Scientist: The target is cellular retinoic acid-binding protein 1: MPNFAGNWKMRKSENFDELLKALGVNAMLRKVAVAAASNPQVEIRQDGDQFYIKTSTSVRTTEINFHIGEEFDEETVDGRKCKSLATWESENKIHCQQTLVDGDGPKTYWTRELNGDELTLTFGADDVVCTRVYVRE

The starting design is a 74-residue minibinder: MSPAERERRKAELRVEMGRLMERLFRLWDRIRKLRRKMREEGATEADRRELRELEEELNRILRRFMRLYKELKQ

The predicted pose of the binder on its target:
Amino acid sequence: MPNFAGNWKMRKSENFDELLKALGVNAMLRKVAVAAASNPQVEIRQDGDQFYIKTSTSVRTTEINFHIGEEFDEETVDGRKCKSLATWESENKIHCQQTLVDGDGPKTYWTRELNGDELTLTFGADDVVCTRVYVRE
Amino acid sequence: MSPAERERRKAELRVEMGRLMERLFRLWDRIRKLRRKMREEGATEADRRELRELEEELNRILRRFMRLYKELKQ
Repeated sequence: MPNFAGNWKMRKSENFDELLKALGVNAMLRKVAVAAASNPQVEIRQDGDQFYIKTSTSVRTTEINFHIGEEFDEETVDGRKCKSLATWESENKIHCQQTLVDGDGPKTYWTRELNGDELTLTFGADDVVCTRVYVRE
Repeated sequence: MSPAERERRKAELRVEMGRLMERLFRLWDRIRKLRRKMREEGATEADRRELRELEEELNRILRRFMRLYKELKQ
């Protein structure tokens, strides 16, 4: 049983601006979003396949609760409402497929992969991938 | 300003910036939907006026957010 539970602090982020650009976010809003997404801290609670994930920056806190295999309400990285479905891609990796509730746009997904005390979050939009690496506090 | 007063001010800034972020996302969503309508159904004069107003509001809130962010980080 993988142990995602804990408190995590981001160490590295690549391509967040490029992901937002692929999602069609204008340049000024991207500047705000990049600033707002700096230095996130993540609290994960896990009970089997049930997850709680709280992400906090200096200006924003988001929370999701989900069970592997059951759809839940979420927002894409650029703030559009979606239905998310998280499944185990491997023993240590969750893949979450996202389907927009209303409208069109690039297909999005995220993954969370655990390797010891490193947690790698990816956000995908079509063929653009943003990677964020967290370390356990 | 005392350390306690400074921490209260930072908390106030974070709350206000969070509200601005939520409003920014809602405005951006409305702008995208309006632009889609204009492309697919043809743009009316009312649509163009609404788009300008939404874009002006978006820019005003972006500037306010950045001012508060700068204060938070000092």

Where do they meet?

Colleague: The binder's two helices lie against a largely hydrophobic helical stretch of the target, including Met28, Leu29, Val32 and Ala36. Nearby target loops present Val25, Ser58, Val59 and the acidic Asp78, Asp102 and Asp104. All the structures and outcomes here are model predictions, so experiments might show something different.

Scientist: Call the best design so far the template, and compare each candidate with it. Does binding survive Arg32Asp and Leu62Trp intact?

Colleague: No, it is predicted to weaken. On the binder's first helix, Arg32 forms a salt bridge with target Asp78, while aspartate has the opposite charge and finds no lasting partner. On the second helix, Trp62 hydrogen-bonds to the backbone of target Met28 but gives up leucine's contacts with Leu29 and Val32. Either swap could be responsible, and neither is kept.

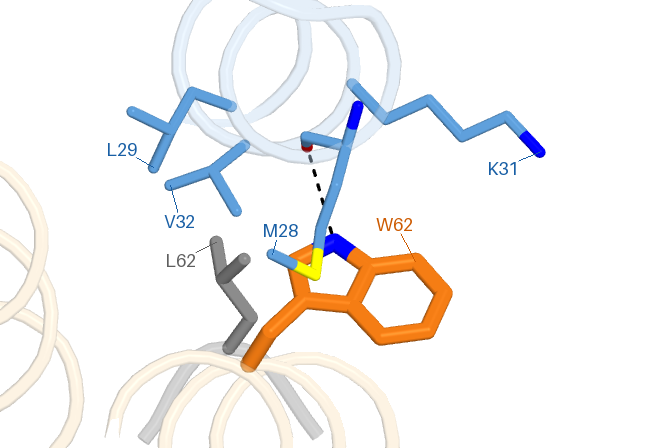
Leu62Trp beside target Met28, Leu29 and Val32, with the old side chain gray, the new one orange and target residues blue. In every panel, a dashed line is a polar contact in that particular model; the discussion ignores those that don't recur across predictions.

Scientist: What does Arg32Asn alone do to the interaction?

Colleague: It loosens the predicted interaction, so the template stays. Short, neutral asparagine loses both the bridge to target Asp78 and the contact with target Arg80. Arginine's reach and charge apparently outweigh any repulsion from that positive neighbor.

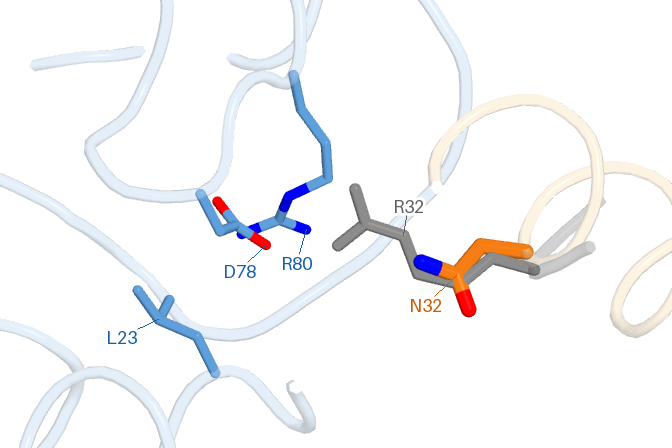
Arg32Asn with target Leu23, Asp78 and Arg80.

Scientist: Does binding rise after Phe25Trp?

Colleague: Yes, predicted binding rises sharply, and this candidate becomes the template. Phe25, on the first helix, rests against target Arg60, Asp78 and Gly79. Tryptophan leaves Arg60, keeps the other two, and reaches target Val25, Leu29 and Ala33. Its larger ring seems to span the gap between the loop and the hydrophobic patch. Binder Met21 also gains contact with target Ala33, and binder Phe65 with target Ala36.

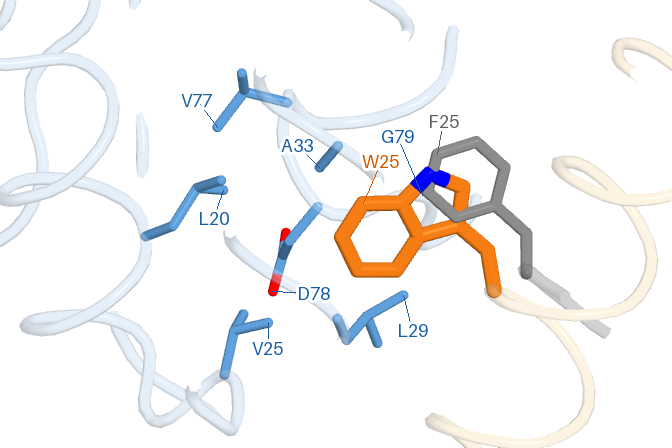
Phe25Trp among target Val25, Leu29, Ala33, Asp78 and Gly79.

Scientist: Any binding penalty from Arg14Leu with Glu22Asn?

Colleague: None is predicted, and no bonus either. Both sit on the first helix. Leu14 still touches target Ser58, but loses arginine's hydrogen bond to its backbone and the contact with Val59. Asn22 hydrogen-bonds to target Arg60, which the glutamate only grazes in this template. The changes may cancel, or both may matter little. Neither carries forward.

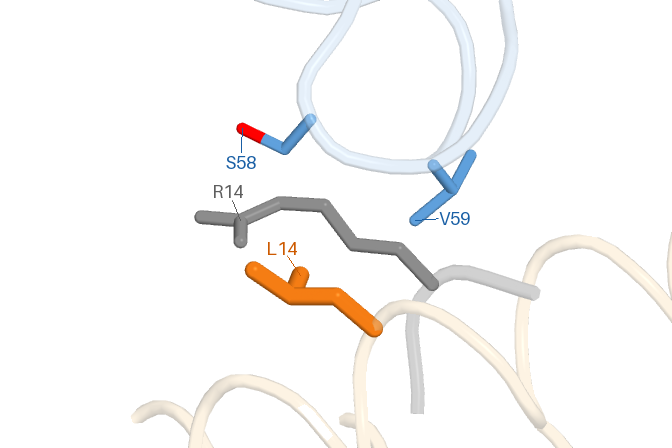
Arg14Leu beside target Ser58 and Val59.

Scientist: Gain, loss or no change from Phe65Ile?

Colleague: A predicted loss, so Phe65 stays. From the second helix, its ring touches target Val32 and Ala36, whereas isoleucine reaches only Val32. Binder Met21 also loses target Ala33. Both side chains are hydrophobic, which suggests that size and shape matter here too.

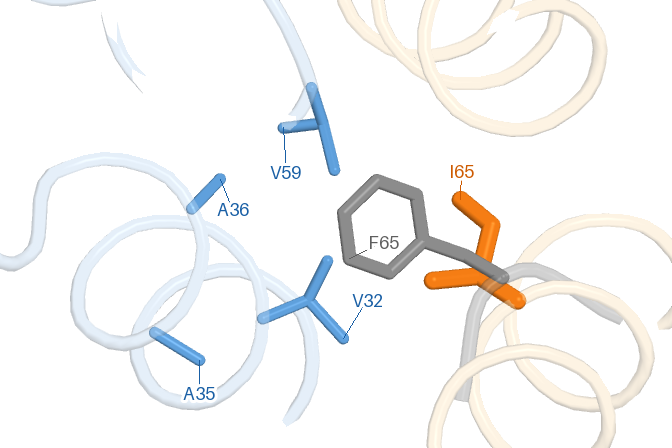
Phe65Ile with target Val32, Ala35, Ala36 and Val59.

Scientist: Consider Arg36Ser. Does it raise, lower or preserve binding?

Colleague: It preserves predicted binding, and the template is unchanged. Arg36, on the first helix, forms a salt bridge with target Asp104, and serine puts nothing in its place. That bridge looks dispensable, perhaps because water can satisfy those charges nearly as well.

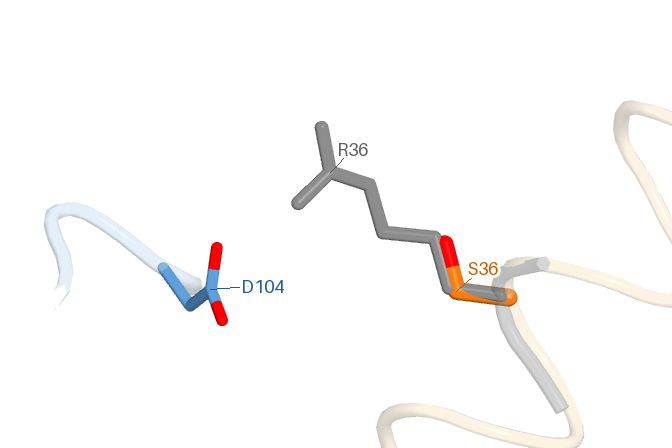
Arg36Ser near target Asp104.

Scientist: Does binding come through Leu58Ser and Leu62His intact?

Colleague: No, it weakens greatly in the prediction, and both second-helix leucines stay. Position 58 goes from brushing target Asn26 to touching Met28. His62 keeps target Met28 and Val32 but loses Leu29. Despite some new contacts elsewhere, binder Trp25 loses target Ala33 and Gly79, and binder Lys33 loses its bridge to target Asp102. Polar groups probably suit this oily surface poorly, though the two effects can't be separated.

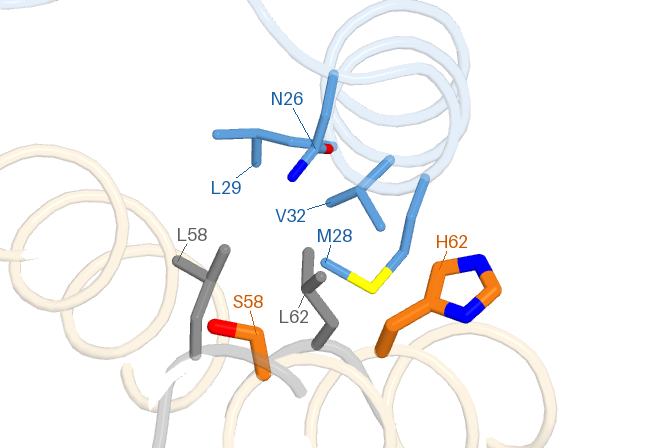
Leu58Ser and Leu62His beside target Asn26, Met28, Leu29 and Val32.

Scientist: Tell me what Met17Val with Leu24Phe does to the interaction.

Colleague: It loosens the modelled interaction greatly, so neither swap is kept. The local contacts don't explain that: Val17 still meets target Val59, and Phe24 keeps target Leu29 while adding Val32. Along the same first helix, though, Arg14 loses its hydrogen bond to target Ser58, Met21 loses target Ala33, and Trp25 loses target Val25. The bulkier ring, or valine's weaker preference for helices, might disturb the fit.

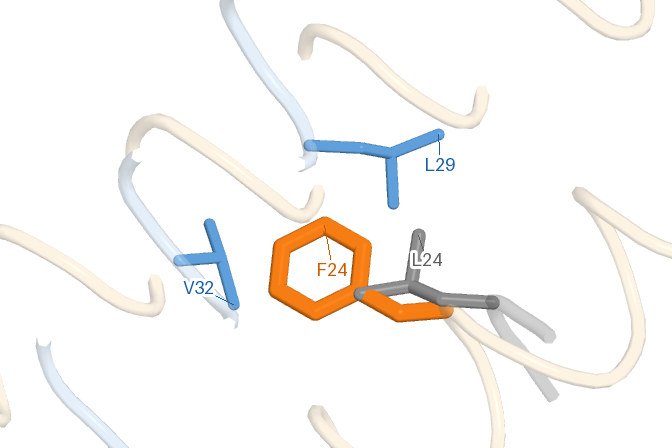
Leu24Phe against target Leu29 and Val32.

Scientist: Does binding rise with Met21Tyr and Phe65Trp together?

Colleague: Yes, it is predicted to rise, and both join Trp25 in the template. Tyr21 meets the same target residues as methionine: Val32, Ala33, Ala36 and Arg60. Trp65 keeps target Val32 and Ala36 and adds Ala35 and Val59. Binder Tyr69 also gains target Val59, although Trp25 loses target Ala33. Broad rings plausibly fill the space above the small alanines, but the credit belongs to the pair.

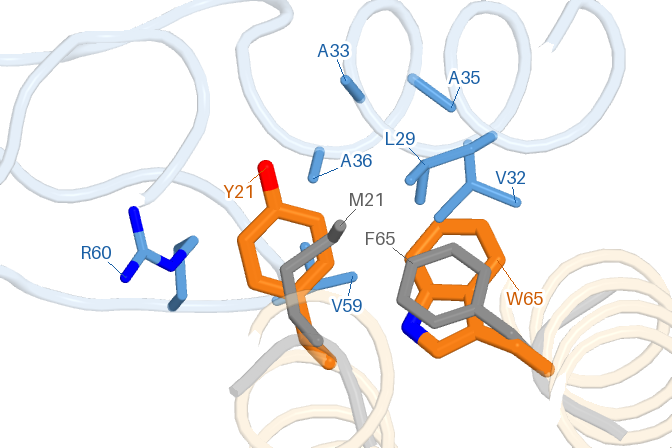
Met21Tyr and Phe65Trp with target Val32, Ala33, Ala35, Ala36, Val59 and Arg60.

Scientist: Is there a penalty for Trp25Ile?

Colleague: Yes, a predicted penalty, so Trp25 stays. Tryptophan touches target Val25, Leu29, Asp78 and Gly79, while isoleucine merely skims Arg60 and is presumably too short to span the site. Binder Trp65 also loses target Val59, and binder Arg36 replaces Lys33 as the partner of target Asp102.

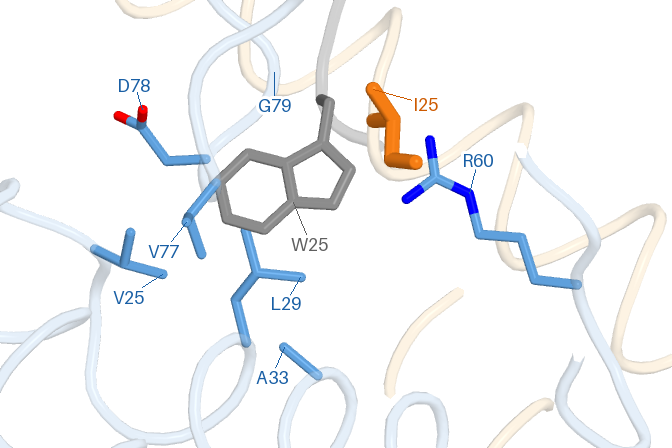
Trp25Ile among target Val25, Leu29, Arg60, Asp78 and Gly79.

Scientist: Trp25Phe plus Trp65Phe: gain, loss or no change?

Colleague: A large computed loss, and the template keeps both tryptophans. Phe25 holds target Leu29 and Asp78 and picks up Ala33, but loses Val25 and Gly79. Phe65 retains only target Val32. Binder Arg32 also loses its hydrogen bond to the backbone of target Asp78. The smaller rings seem to cover too little, even with Tyr21 present.

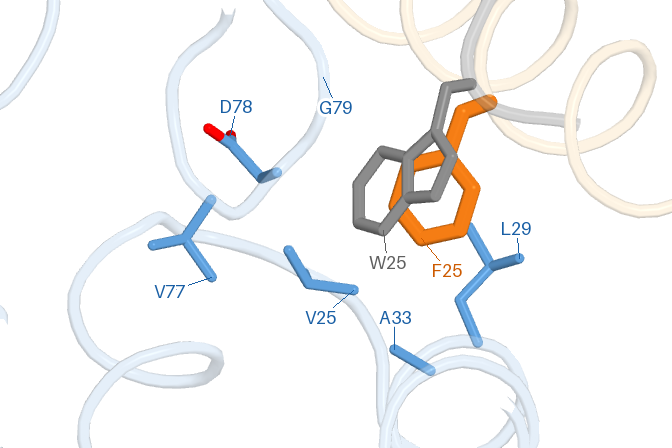
Trp25Phe with target Val25, Leu29, Ala33, Asp78 and Gly79.

Scientist: Consider Trp28Ser with Leu62Phe. Is binding raised, lowered or preserved?

Colleague: Lowered, according to the prediction, so this candidate is set aside. Trp28, on the first helix, covers target Val25, Asn26 and Leu29, and serine scarcely reaches the last two. Phe62 keeps target Met28 and Val32 but trades Leu29 for Lys31. Both swaps withdraw from Leu29, a likely cost that new contacts from binder Leu58 and Asn59 to target Met28 don't seem to repay.

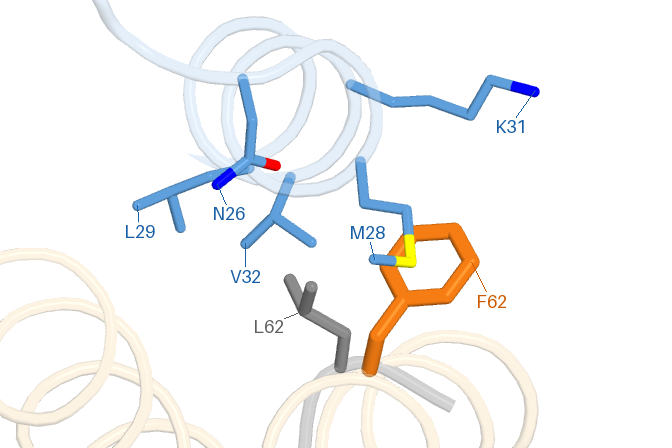
Leu62Phe beside target Met28, Leu29, Lys31 and Val32.

Scientist: Does binding survive Lys73Tyr?

Colleague: Yes, predicted binding is essentially intact. At the end of the second helix, tyrosine hydrogen-bonds to target Ser58, as lysine does. Binder Arg14 loses its own bond to that serine, and binder Trp25 and Trp65 lose target Gly79 and Val59 respectively, at no evident net cost. The template keeps Lys73.

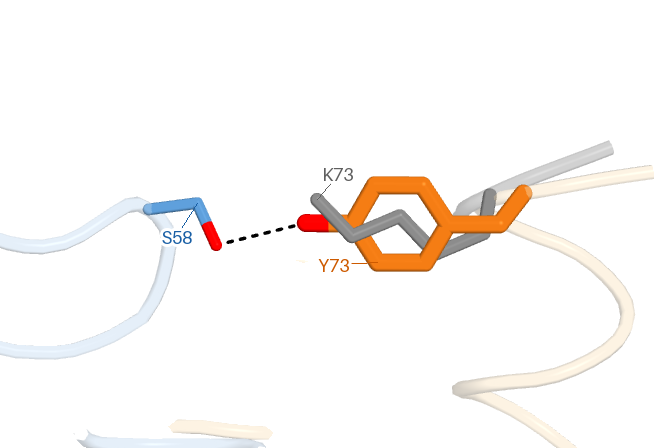
Lys73Tyr near target Ser58.

Scientist: What does Arg63Met do to the interaction?

Colleague: Nothing notable; the modelled interaction holds, and the template stays. Neither side chain at this second-helix position consistently engages the target, which probably explains why removing the charge matters so little.

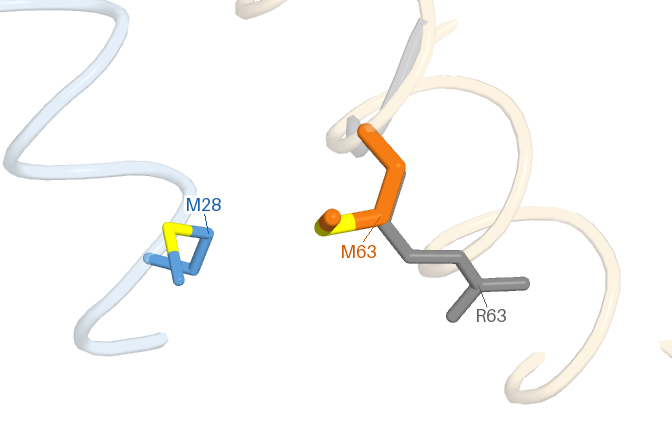
Arg63Met with target Met28.

Scientist: Does binding go up after Glu22Lys and Arg36Glu?

Colleague: No, it stays flat in the prediction, and neither swap is adopted. In this template, binder Glu22 pairs with target Arg60 but lies near the like-charged Glu75, while binder Arg36 pairs with target Asp104. Neither replacement finds a regular partner. Relief of repulsion may offset part of the loss, or these bridges may simply contribute little.

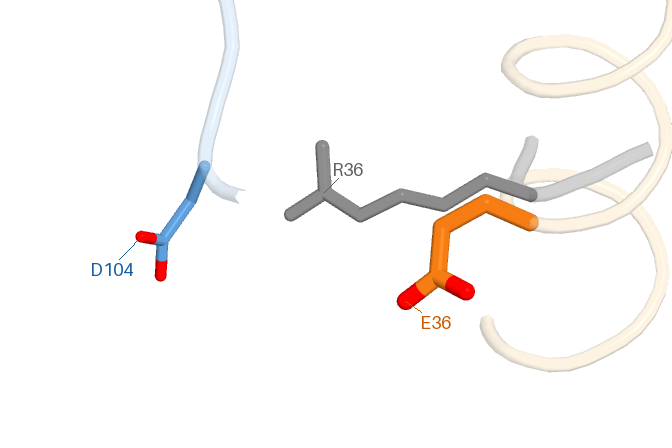
Arg36Glu near target Asp104.

Scientist: Any penalty from Trp65Phe with Arg67Glu?

Colleague: Yes, a penalty is predicted, so the template stands. Phe65 keeps target Val32 but loses Ala35, Ala36 and Val59, and binder Tyr69 loses that valine too. Position 67, also on the second helix, makes no persistent contact with either side chain. The smaller ring is the likelier cause, although an effect of the charge reversal can't be excluded.

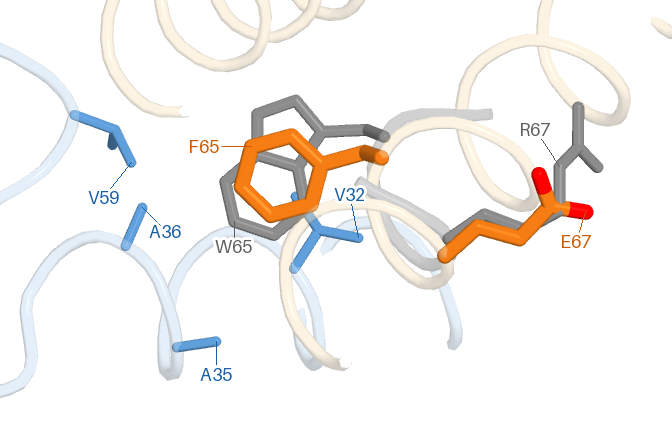
Trp65Phe and Arg67Glu with target Val32, Ala35, Ala36 and Val59.

Scientist: Which design ranks best overall?

Colleague: The candidate carrying Met21Tyr, Phe25Trp and Phe65Trp, which is predicted to bind far better than the start: MSPAERERRKAELRVEMGRLYERLWRLWDRIRKLRRKMREEGATEADRRELRELEEELNRILRRWMRLYKELKQ

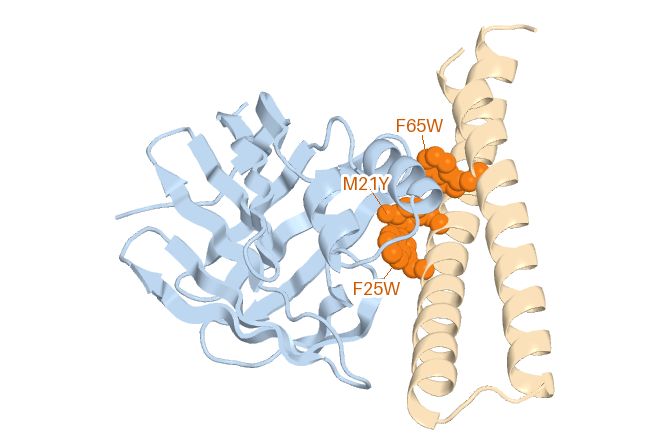
The whole final complex, with the target pale blue, the binder pale orange, and Met21Tyr, Phe25Trp and Phe65Trp as orange spheres.

Scientist: So what does this target want from a binder?

Colleague: The predictions favor broad hydrophobic coverage of the target from Val25 to Ala36, extending to the neighboring loops. The clearest case is tryptophan at binder position 25, linking target Val25 and Leu29 to the Asp78 loop. They also favor tryptophan at 65 together with tyrosine at 21, over target Val32 and the nearby alanines, and arginine at 32 to reach target Asp78. Binder Met17, Leu24, Trp28, Leu58 and Leu62 look worth keeping, though that evidence comes from paired swaps.

The changes to avoid, on these predictions, are smaller side chains at 25 or 65, short ones at 32, and probably polar ones against target Met28 and Leu29. Bulk alone is no recipe, since the candidates with aromatic rings at 24 or 62 all fare worse. Binder positions 14, 22, 36, 63 and 73 tolerate the swaps tried, so the predictions leave more freedom there than in the hydrophobic center.